An exposed strand is an awkward thing to bind: its backbone offers hydrogen bonds that water already satisfies, so a partner must also suit the side chains around it. On glucosyl-3-phosphoglycerate synthase from Halobacteroidaceae, those surroundings mix hydrophobic patches with amides and acids. Our starting point is a 65-residue minibinder. Every structure and binding outcome here is a prediction from modeling, not a measurement.

Target: MNVALVIPAYNEEERIENVIRTAQRSDVLSEIVVVSDGSTDNTVQVALECNVQTVALPINQGKGAAMQYGVENTDSEIIVFLDADLVNLKVEHIESLVNPIIEDNMDMTCGVFQAGRDSTDMHHKITPWLTGQRAAKREVIESCTDLTESKYGAELSLTKKAVEEKLKVKKVCLKGLTHTTKEEKIGLVKGFWARLKMYWQVISYFRKNDLKYDSIDAVME

Starting binder: MLSYKLEPTDKPDRYILEIISEDGEVLKRFKNIPKDAEVFYYDKETGEFVYIPLSNKDKLKVIIK

The two are predicted to dock like this:
Amino acid sequence: MNVALVIPAYNEEERIENVIRTAQRSDVLSEIVVVSDGSTDNTVQVALECNVQTVALPINQGKGAAMQYGVENTDSEIIVFLDADLVNLKVEHIESLVNPIIEDNMDMTCGVFQAGRDSTDMHHKITPWLTGQRAAKREVIESCTDLTESKYGAELSLTKKAVEEKLKVKKVCLKGLTHTTKEEKIGLVKGFWARLKMYWQVISYFRKNDLKYDSIDAVME
Amino acid sequence: MLSYKLEPTDKPDRYILEIISEDGEVLKRFKNIPKDAEVFYYDKETGEFVYIPLSNKDKLKVIIK
Repeated sequence: MNVALVIPAYNEEERIENVIRTAQRSDVLSEIVVVSDGSTDNTVQVALECNVQTVALPINQGKGAAMQYGVENTDSEIIVFLDADLVNLKVEHIESLVNPIIEDNMDMTCGVFQAGRDSTDMHHKITPWLTGQRAAKREVIESCTDLTESKYGAELSLTKKAVEEKLKVKKVCLKGLTHTTKEEKIGLVKGFWARLKMYWQVISYFRKNDLKYDSIDAVME
Repeated sequence: MLSYKLEPTDKPDRYILEIISEDGEVLKRFKNIPKDAEVFYYDKETGEFVYIPLSNKDKLKVIIK
């Protein structure tokens, strides 16, 4: 089975190179596509310097749009999504996302940072649903009709599909993977409010779609 | 030199883009490209980029690294 990596990117000129070059060392990937979601910095130039196929969208339309264009411009049966700002990405992380689909016939994998780090029960249960590090069968991704239009983001659209279709989803611990220190400092205040916003969006999404949290958690692993 | 072919889809602002070798073979097909996107095709065998601005004003360009 062929595997395509789609890297949606928006203004990640400082981070995207390491993600691309690590991905290029992976033997499990057949295709790599960077989709710039209207970047205004050197993100596209950096991707070109890495000799990777790149699609530059003219304006920012959201991560879901970039993900959709990436999927539509690949041919592989398995799609992997990775954020463009990951730090300490390793080939083994990519294999951990892919191998359960190939070897164990899982429909989707959700990559989480460091298993066993406990902050709150709600955060621990919600984080896998919001991960940007996923792999899934192409047919799962293509069946998400609201990927580009979702107000709650592409990640929740994939989660909704997993619950509705009772997909086999595996949570994968990506040991040592994190975001950059610069983004952690800037995102400490923004990350706090963004996290509150995400919790409100998840709660609102569940209420609007008549979904129970227990049924969503039962799909995972 | 590489060439390209644009075909419309059933969506008015979406195109199929084919990258074509000198021998007439389709090297890559992009299935649903927005009309204003820029595509940078990297040919691993030649080490060359093909730059394809899909705006009405731009032309095919080869970018050599």

Initially, Glu38 and Phe40 in the binder's fourth strand pair backbone to backbone with target Ala56 and Thr54. The preceding loop meets target Tyr69, Glu72 and Asn73, while binder Lys28 forms a salt bridge with target Glu31. Substitutions are always made in the binder, starting from the best version so far, the working design.

## Design 1: the pairing strand

Swapped into the starting binder, Glu38Leu, Tyr41Arg and Tyr42Phe impair predicted binding. The original residues pair with target Ala56, graze target Gln53 and rest against target Asn51, respectively. The variant cannot be placed reliably, so the cause is unclear.

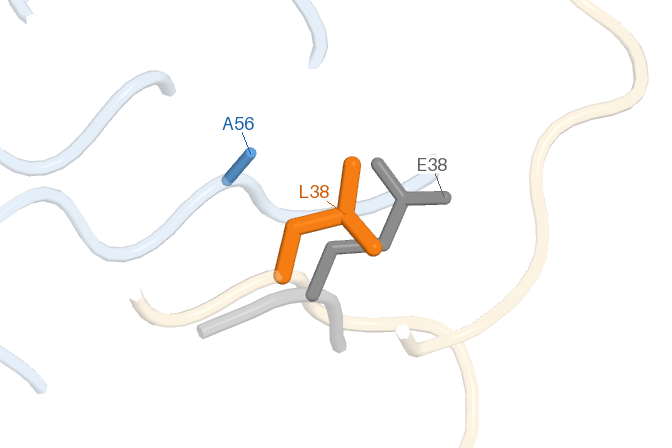
Glu38Leu near target Ala56, with the old side chain gray, the new one orange and the target blue. These views use one predicted model apiece and draw its polar contacts as dashes; only those that persist from model to model count as bonds in the text.

## Design 2: loop and strand

Arg14His and Tyr41Phe, applied together, yield a much tighter predicted binder. His14 keeps arginine's hydrogen bond to target Tyr69 and adds packing, plausibly because a compact ring suits an aromatic neighbor. Binder position 41 still only grazes target Gln53. Elsewhere, binder Asn32 gains a backbone hydrogen bond to target Asn73, and binder Ile33 meets target Val55. Neither substitution can take sole credit, and both carry forward.

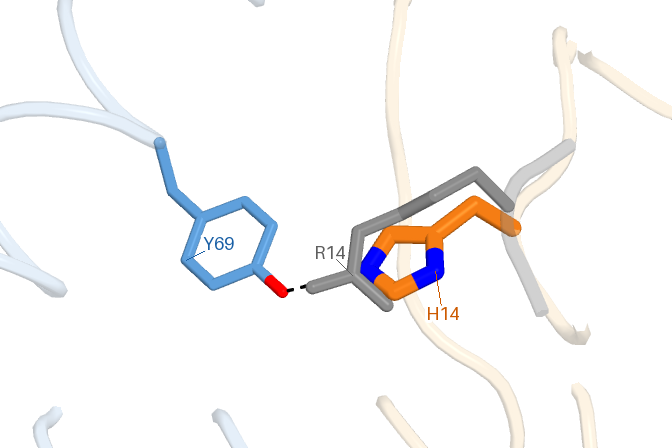
Arg14His beside target Tyr69.

## Design 3: charges and a proline

His14Arg, Glu38Lys and Phe40Pro are expected to weaken the complex greatly, and no dependable pose emerges. Phe40 had covered target Val44 and Leu48 while pairing with target Thr54. Proline lacks both an aromatic ring and a backbone NH, making it a plausible, though unproven, culprit.

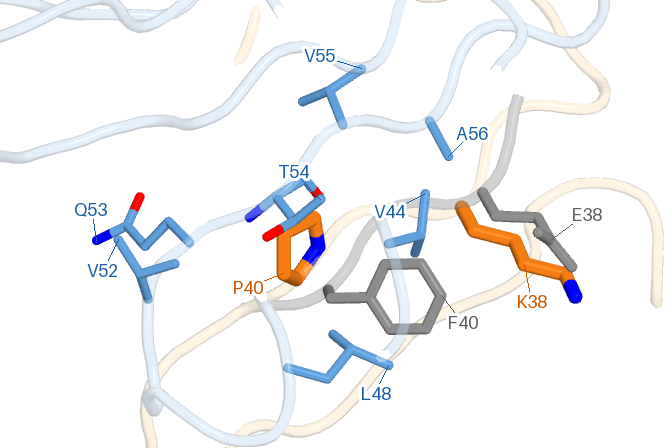
Phe40Pro and Glu38Lys overlaid on the earlier pose, near target Val44, Leu48, Thr54 and Ala56.

## Design 4: two phenylalanines

The Phe41Tyr and Phe49Leu variant is predicted to bind far less tightly than the working design. Binder Phe49 had leaned on target Leu48, and a smaller leucine may fit less well. Without a trustworthy pose, that remains a guess.

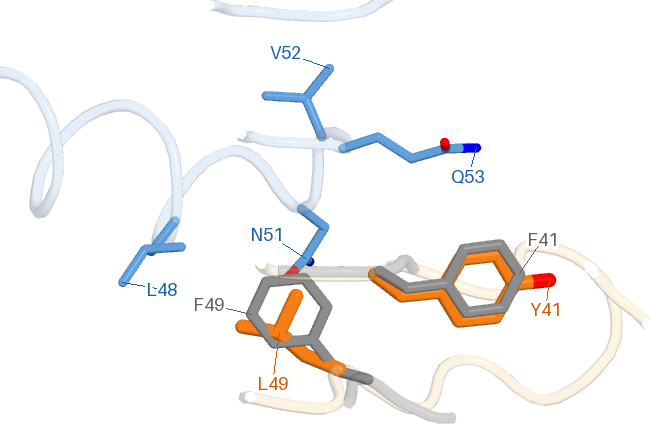
Phe49Leu and Phe41Tyr near target Leu48, Asn51, Val52 and Gln53.

## Design 5: around the contact loop

Once Lys31Arg, Asn32Ser and Asp36Gly are in the sequence, predicted affinity is higher. Arg31 preserves a salt bridge to target Asp75 and a backbone hydrogen bond to target Asn73. Ser32 retains the bonds to target Glu72 and Asn73, while Gly36 mostly releases target Pro58. These similar contacts do not explain the gain, but all three substitutions join the working design.

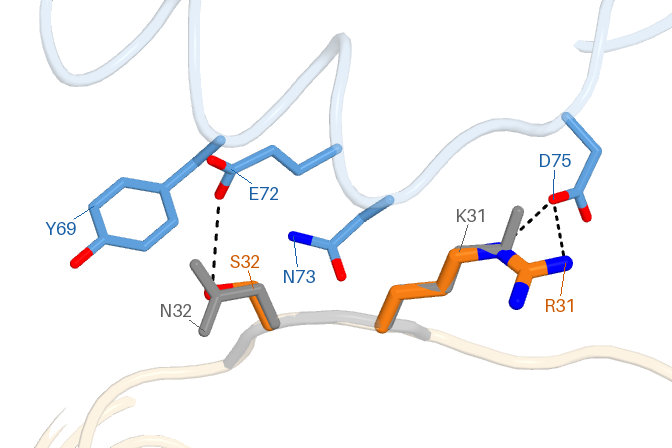
Asn32Ser and Lys31Arg with target Tyr69, Glu72, Asn73 and Asp75.

## Design 6: loop, strand and tail

If Ile33Met, Phe49Tyr and Lys65Phe are introduced, the computed verdict is weaker binding. Tyr49 adds hydrogen bonds to the target backbone at Leu48 and Val52. However, Phe65 trades lysine's hydrogen bonds for packing on target Leu48, Met33 loses touch with target Asn73, and binder Ser32 releases target Glu72. The losses seem to outweigh the new bonds.

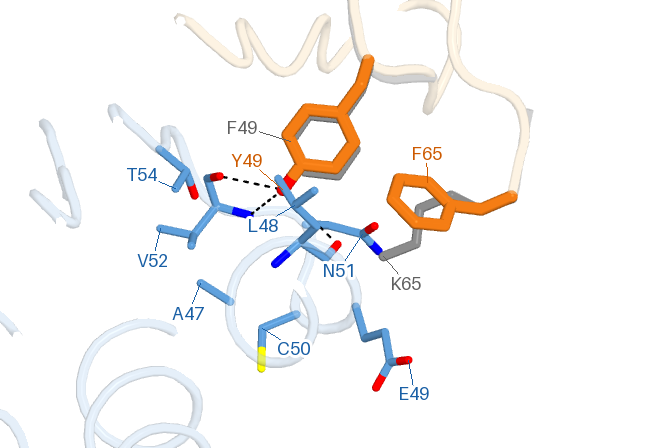
Phe49Tyr and Lys65Phe near target Leu48, Asn51 and Val52.

## Design 7: methionines and a tyrosine

Placed in the working design, Phe30Met, Ser32Tyr and Lys65Met sharply impair modeled binding. The binder shifts, and none of these positions keeps a stable contact, including Phe30's former hold on target Gln53, Val55 and Asn73. Binder His14 also leaves target Tyr69. Tyrosine may be too bulky for serine's place, though its effect is not isolated.

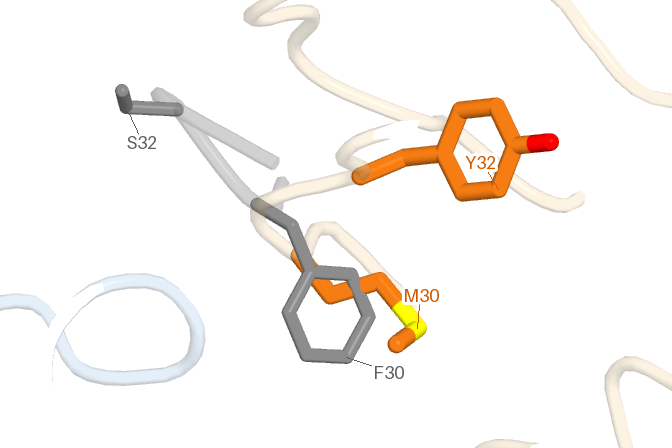
Phe30Met and Ser32Tyr, with the earlier binder overlaid on the variant's pose.

## Design 8: acid to aromatic

Glu38Phe, applied alone, yields a tighter predicted binder. The backbone still pairs with target Ala56, and the ring now lies against target Val44, Leu48 and Ala56, a nonpolar patch that probably suits it better than a carboxylate. Binder Phe40 moves its packing toward target Asn51 and Val52, while binder Phe49 leaves target Leu48. Phe38 is kept.

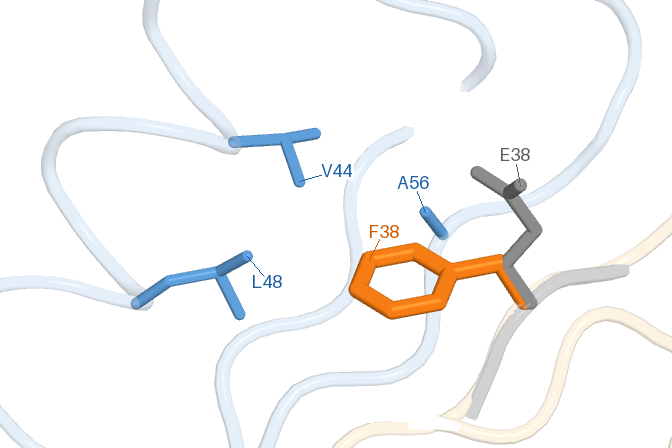
Glu38Phe with target Val44, Leu48 and Ala56.

## Design 9: three polar residues

Arg31Lys, Gly36Asn and Phe38Glu are expected to weaken the complex. Lys31 holds the same partners as arginine, and Asn36 restores packing against target Pro58. Glu38 keeps the strand pairing but gives up the hydrophobic patch, the likeliest cost given Design 8.

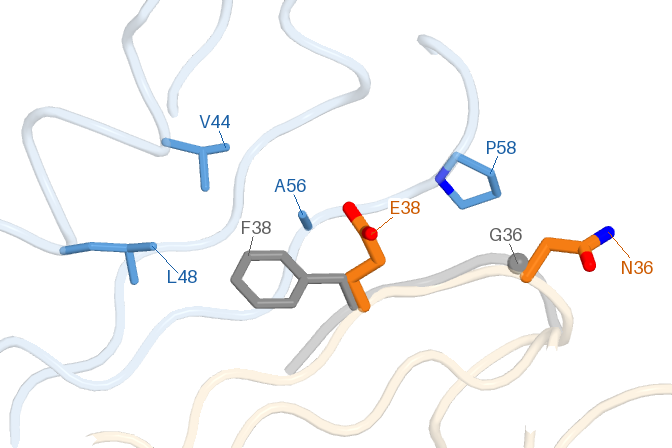
Phe38Glu and Gly36Asn with target Val44, Leu48, Ala56 and Pro58.

## Design 10: loop charges

The Pro12Lys, Asp23Ser and Glu25Lys variant is predicted to bind about as tightly as the working design. These loop positions make no lasting target contact before or after, which may explain why the added positive charge matters little. The set is not adopted.

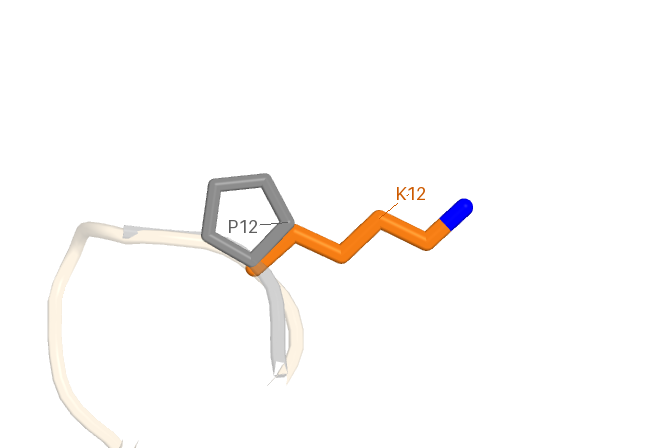
Pro12Lys in the binder.

## Design 11: exchanging rings

With Arg31His, Pro34Gln and Phe38Trp in the sequence, expected affinity is far lower, and the binder has no reliable placement. Histidine is a poor salt-bridge partner for target Asp75, glutamine replaces proline's packing on target Leu57 and Tyr69, and tryptophan may crowd the hydrophobic patch. Any could contribute.

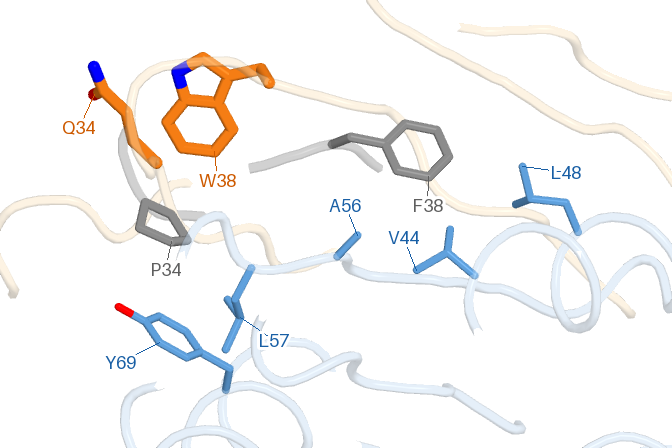
Phe38Trp and Pro34Gln overlaid on the earlier pose, near target Leu48, Ala56, Leu57 and Tyr69.

## Design 12: polar to hydrophobic

If Lys28Leu and Ser32Trp are introduced, the prediction is a severe loss of binding. No convincing pose is available, but leucine cannot make lysine's salt bridge with target Glu31, and tryptophan may not fit beside target Glu72 and Asn73.

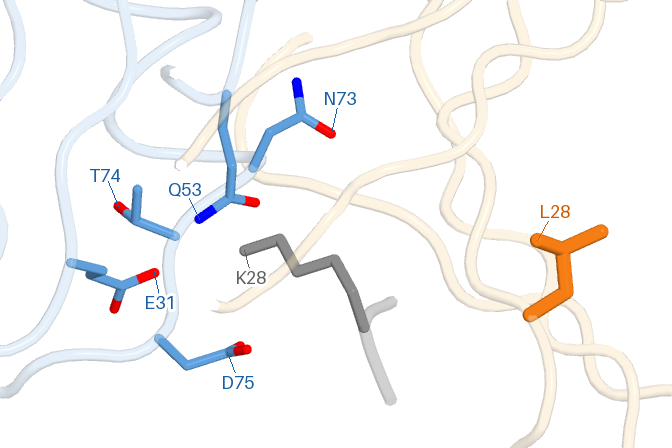
Lys28Leu overlaid on the earlier pose, near target Glu31 and Asn73.

## Design 13: hydroxyl to amide

Swapped in alone, Ser32Asn greatly impairs predicted binding. Asparagine still hydrogen-bonds to target Glu72 but loses the packing there and the backbone bond to target Asn73. Serine's small size probably lets the loop sit closer. Asparagine made those contacts in Design 2, so its fit appears to depend on the surrounding sequence.

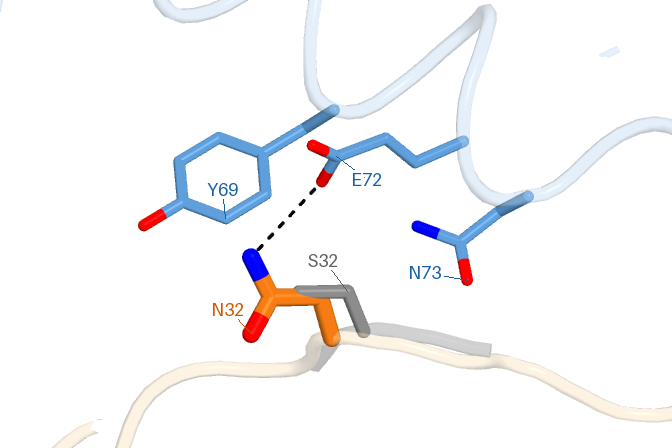
Ser32Asn with target Tyr69, Glu72 and Asn73.

## Design 14: the fifth strand

Tyr51Gly and Ile52Leu, applied to the working design, yield a looser predicted binder. Neither position steadily touches the target in either form, yet binder Phe38 loses its packing against target Ala56. The effect may travel through the binder's own sheet.

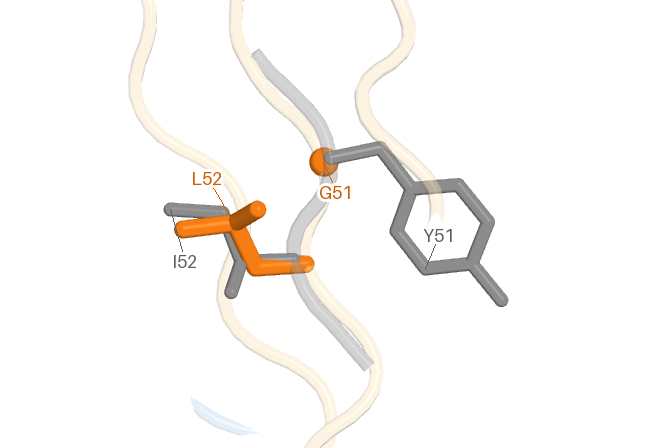
Tyr51Gly and Ile52Leu in the binder.

## Design 15: lysines and a glycine

Glu25Lys, Phe49Lys and Tyr51Gly are expected to strengthen the complex. Binder Phe49 has no stable target contact by now, and its replacement only brushes target Asn51. The other two positions remain out of contact, and binder Phe38 again loses packing on target Ala56. The contacts do not account for the gain. All three substitutions carry forward.

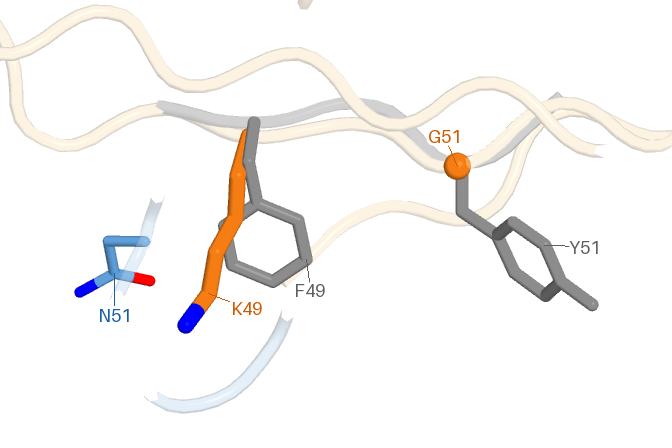
Phe49Lys and Tyr51Gly, with target Asn51.

## Design 16: along loop and strand

The Arg31Tyr, Lys35Arg and Phe40Val variant binds far less tightly in the model. The binder repositions, all three sites disengage, and binder Phe38 leaves target Leu48. Removing the charge facing target Asp75 and the ring covering target Leu48, Asn51 and Val52 plausibly loosens both ends of the interface.

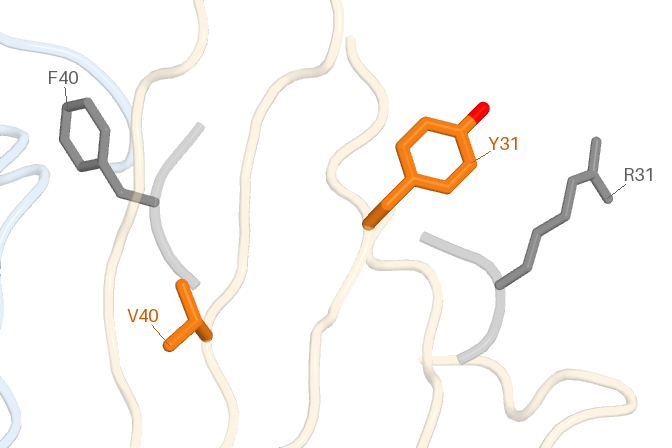
Phe40Val and Arg31Tyr, with the earlier binder overlaid on the variant's pose.

## Design 17: branched side chains

Once Arg31Ile, Pro34Thr and Phe38Leu are in place, computed affinity is much lower, with the pose unresolved. Isoleucine cannot form a salt bridge with target Asp75, and threonine and leucine may not reproduce the packing on target Tyr69 and Leu48, respectively.

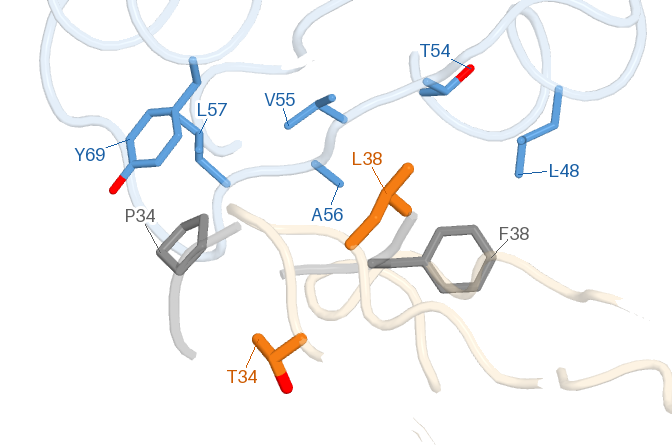
Phe38Leu and Pro34Thr near target Leu48, Ala56, Leu57 and Tyr69.

## What this target wants

Design 15 is the best overall, with a confidently modeled interface and far better predicted binding than the start.

Its sequence: MLSYKLEPTDKPDHYILEIISEDGKVLKRFRSIPKGAFVFFYDKETGEKVGIPLSNKDKLKVIIK

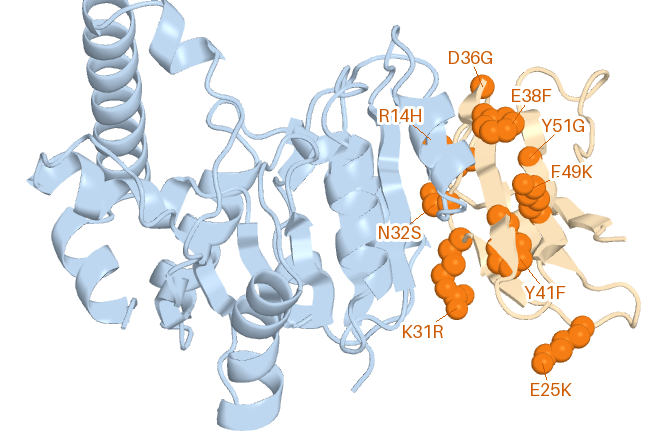
The final complex, with the target pale blue, the binder pale orange and side chains that differ from the start as orange spheres.

The predictions favor a binder strand paired with target Thr54 and Ala56, carrying phenylalanines at 38 and 40 over target Leu48. In the adjoining loop they favor a small serine at 32 against target Glu72 and Asn73, and a positive residue at 31 facing target Asp75. Phe38 and Ser32 have the clearest support, since single substitutions isolate them.

Around that core, the favored binder sets His14 and Pro34 against target Tyr69, Phe30 and Ile33 against target Val55, Tyr42 against target Asn51, and Lys28 opposite target Glu31. The predictions discourage larger residues at binder position 32 and glutamate at 38. On the weaker evidence of combined substitutions, they also discourage losing the charge at 28 or 31, replacing Pro34 or Phe40, and putting leucine or tryptophan at 38.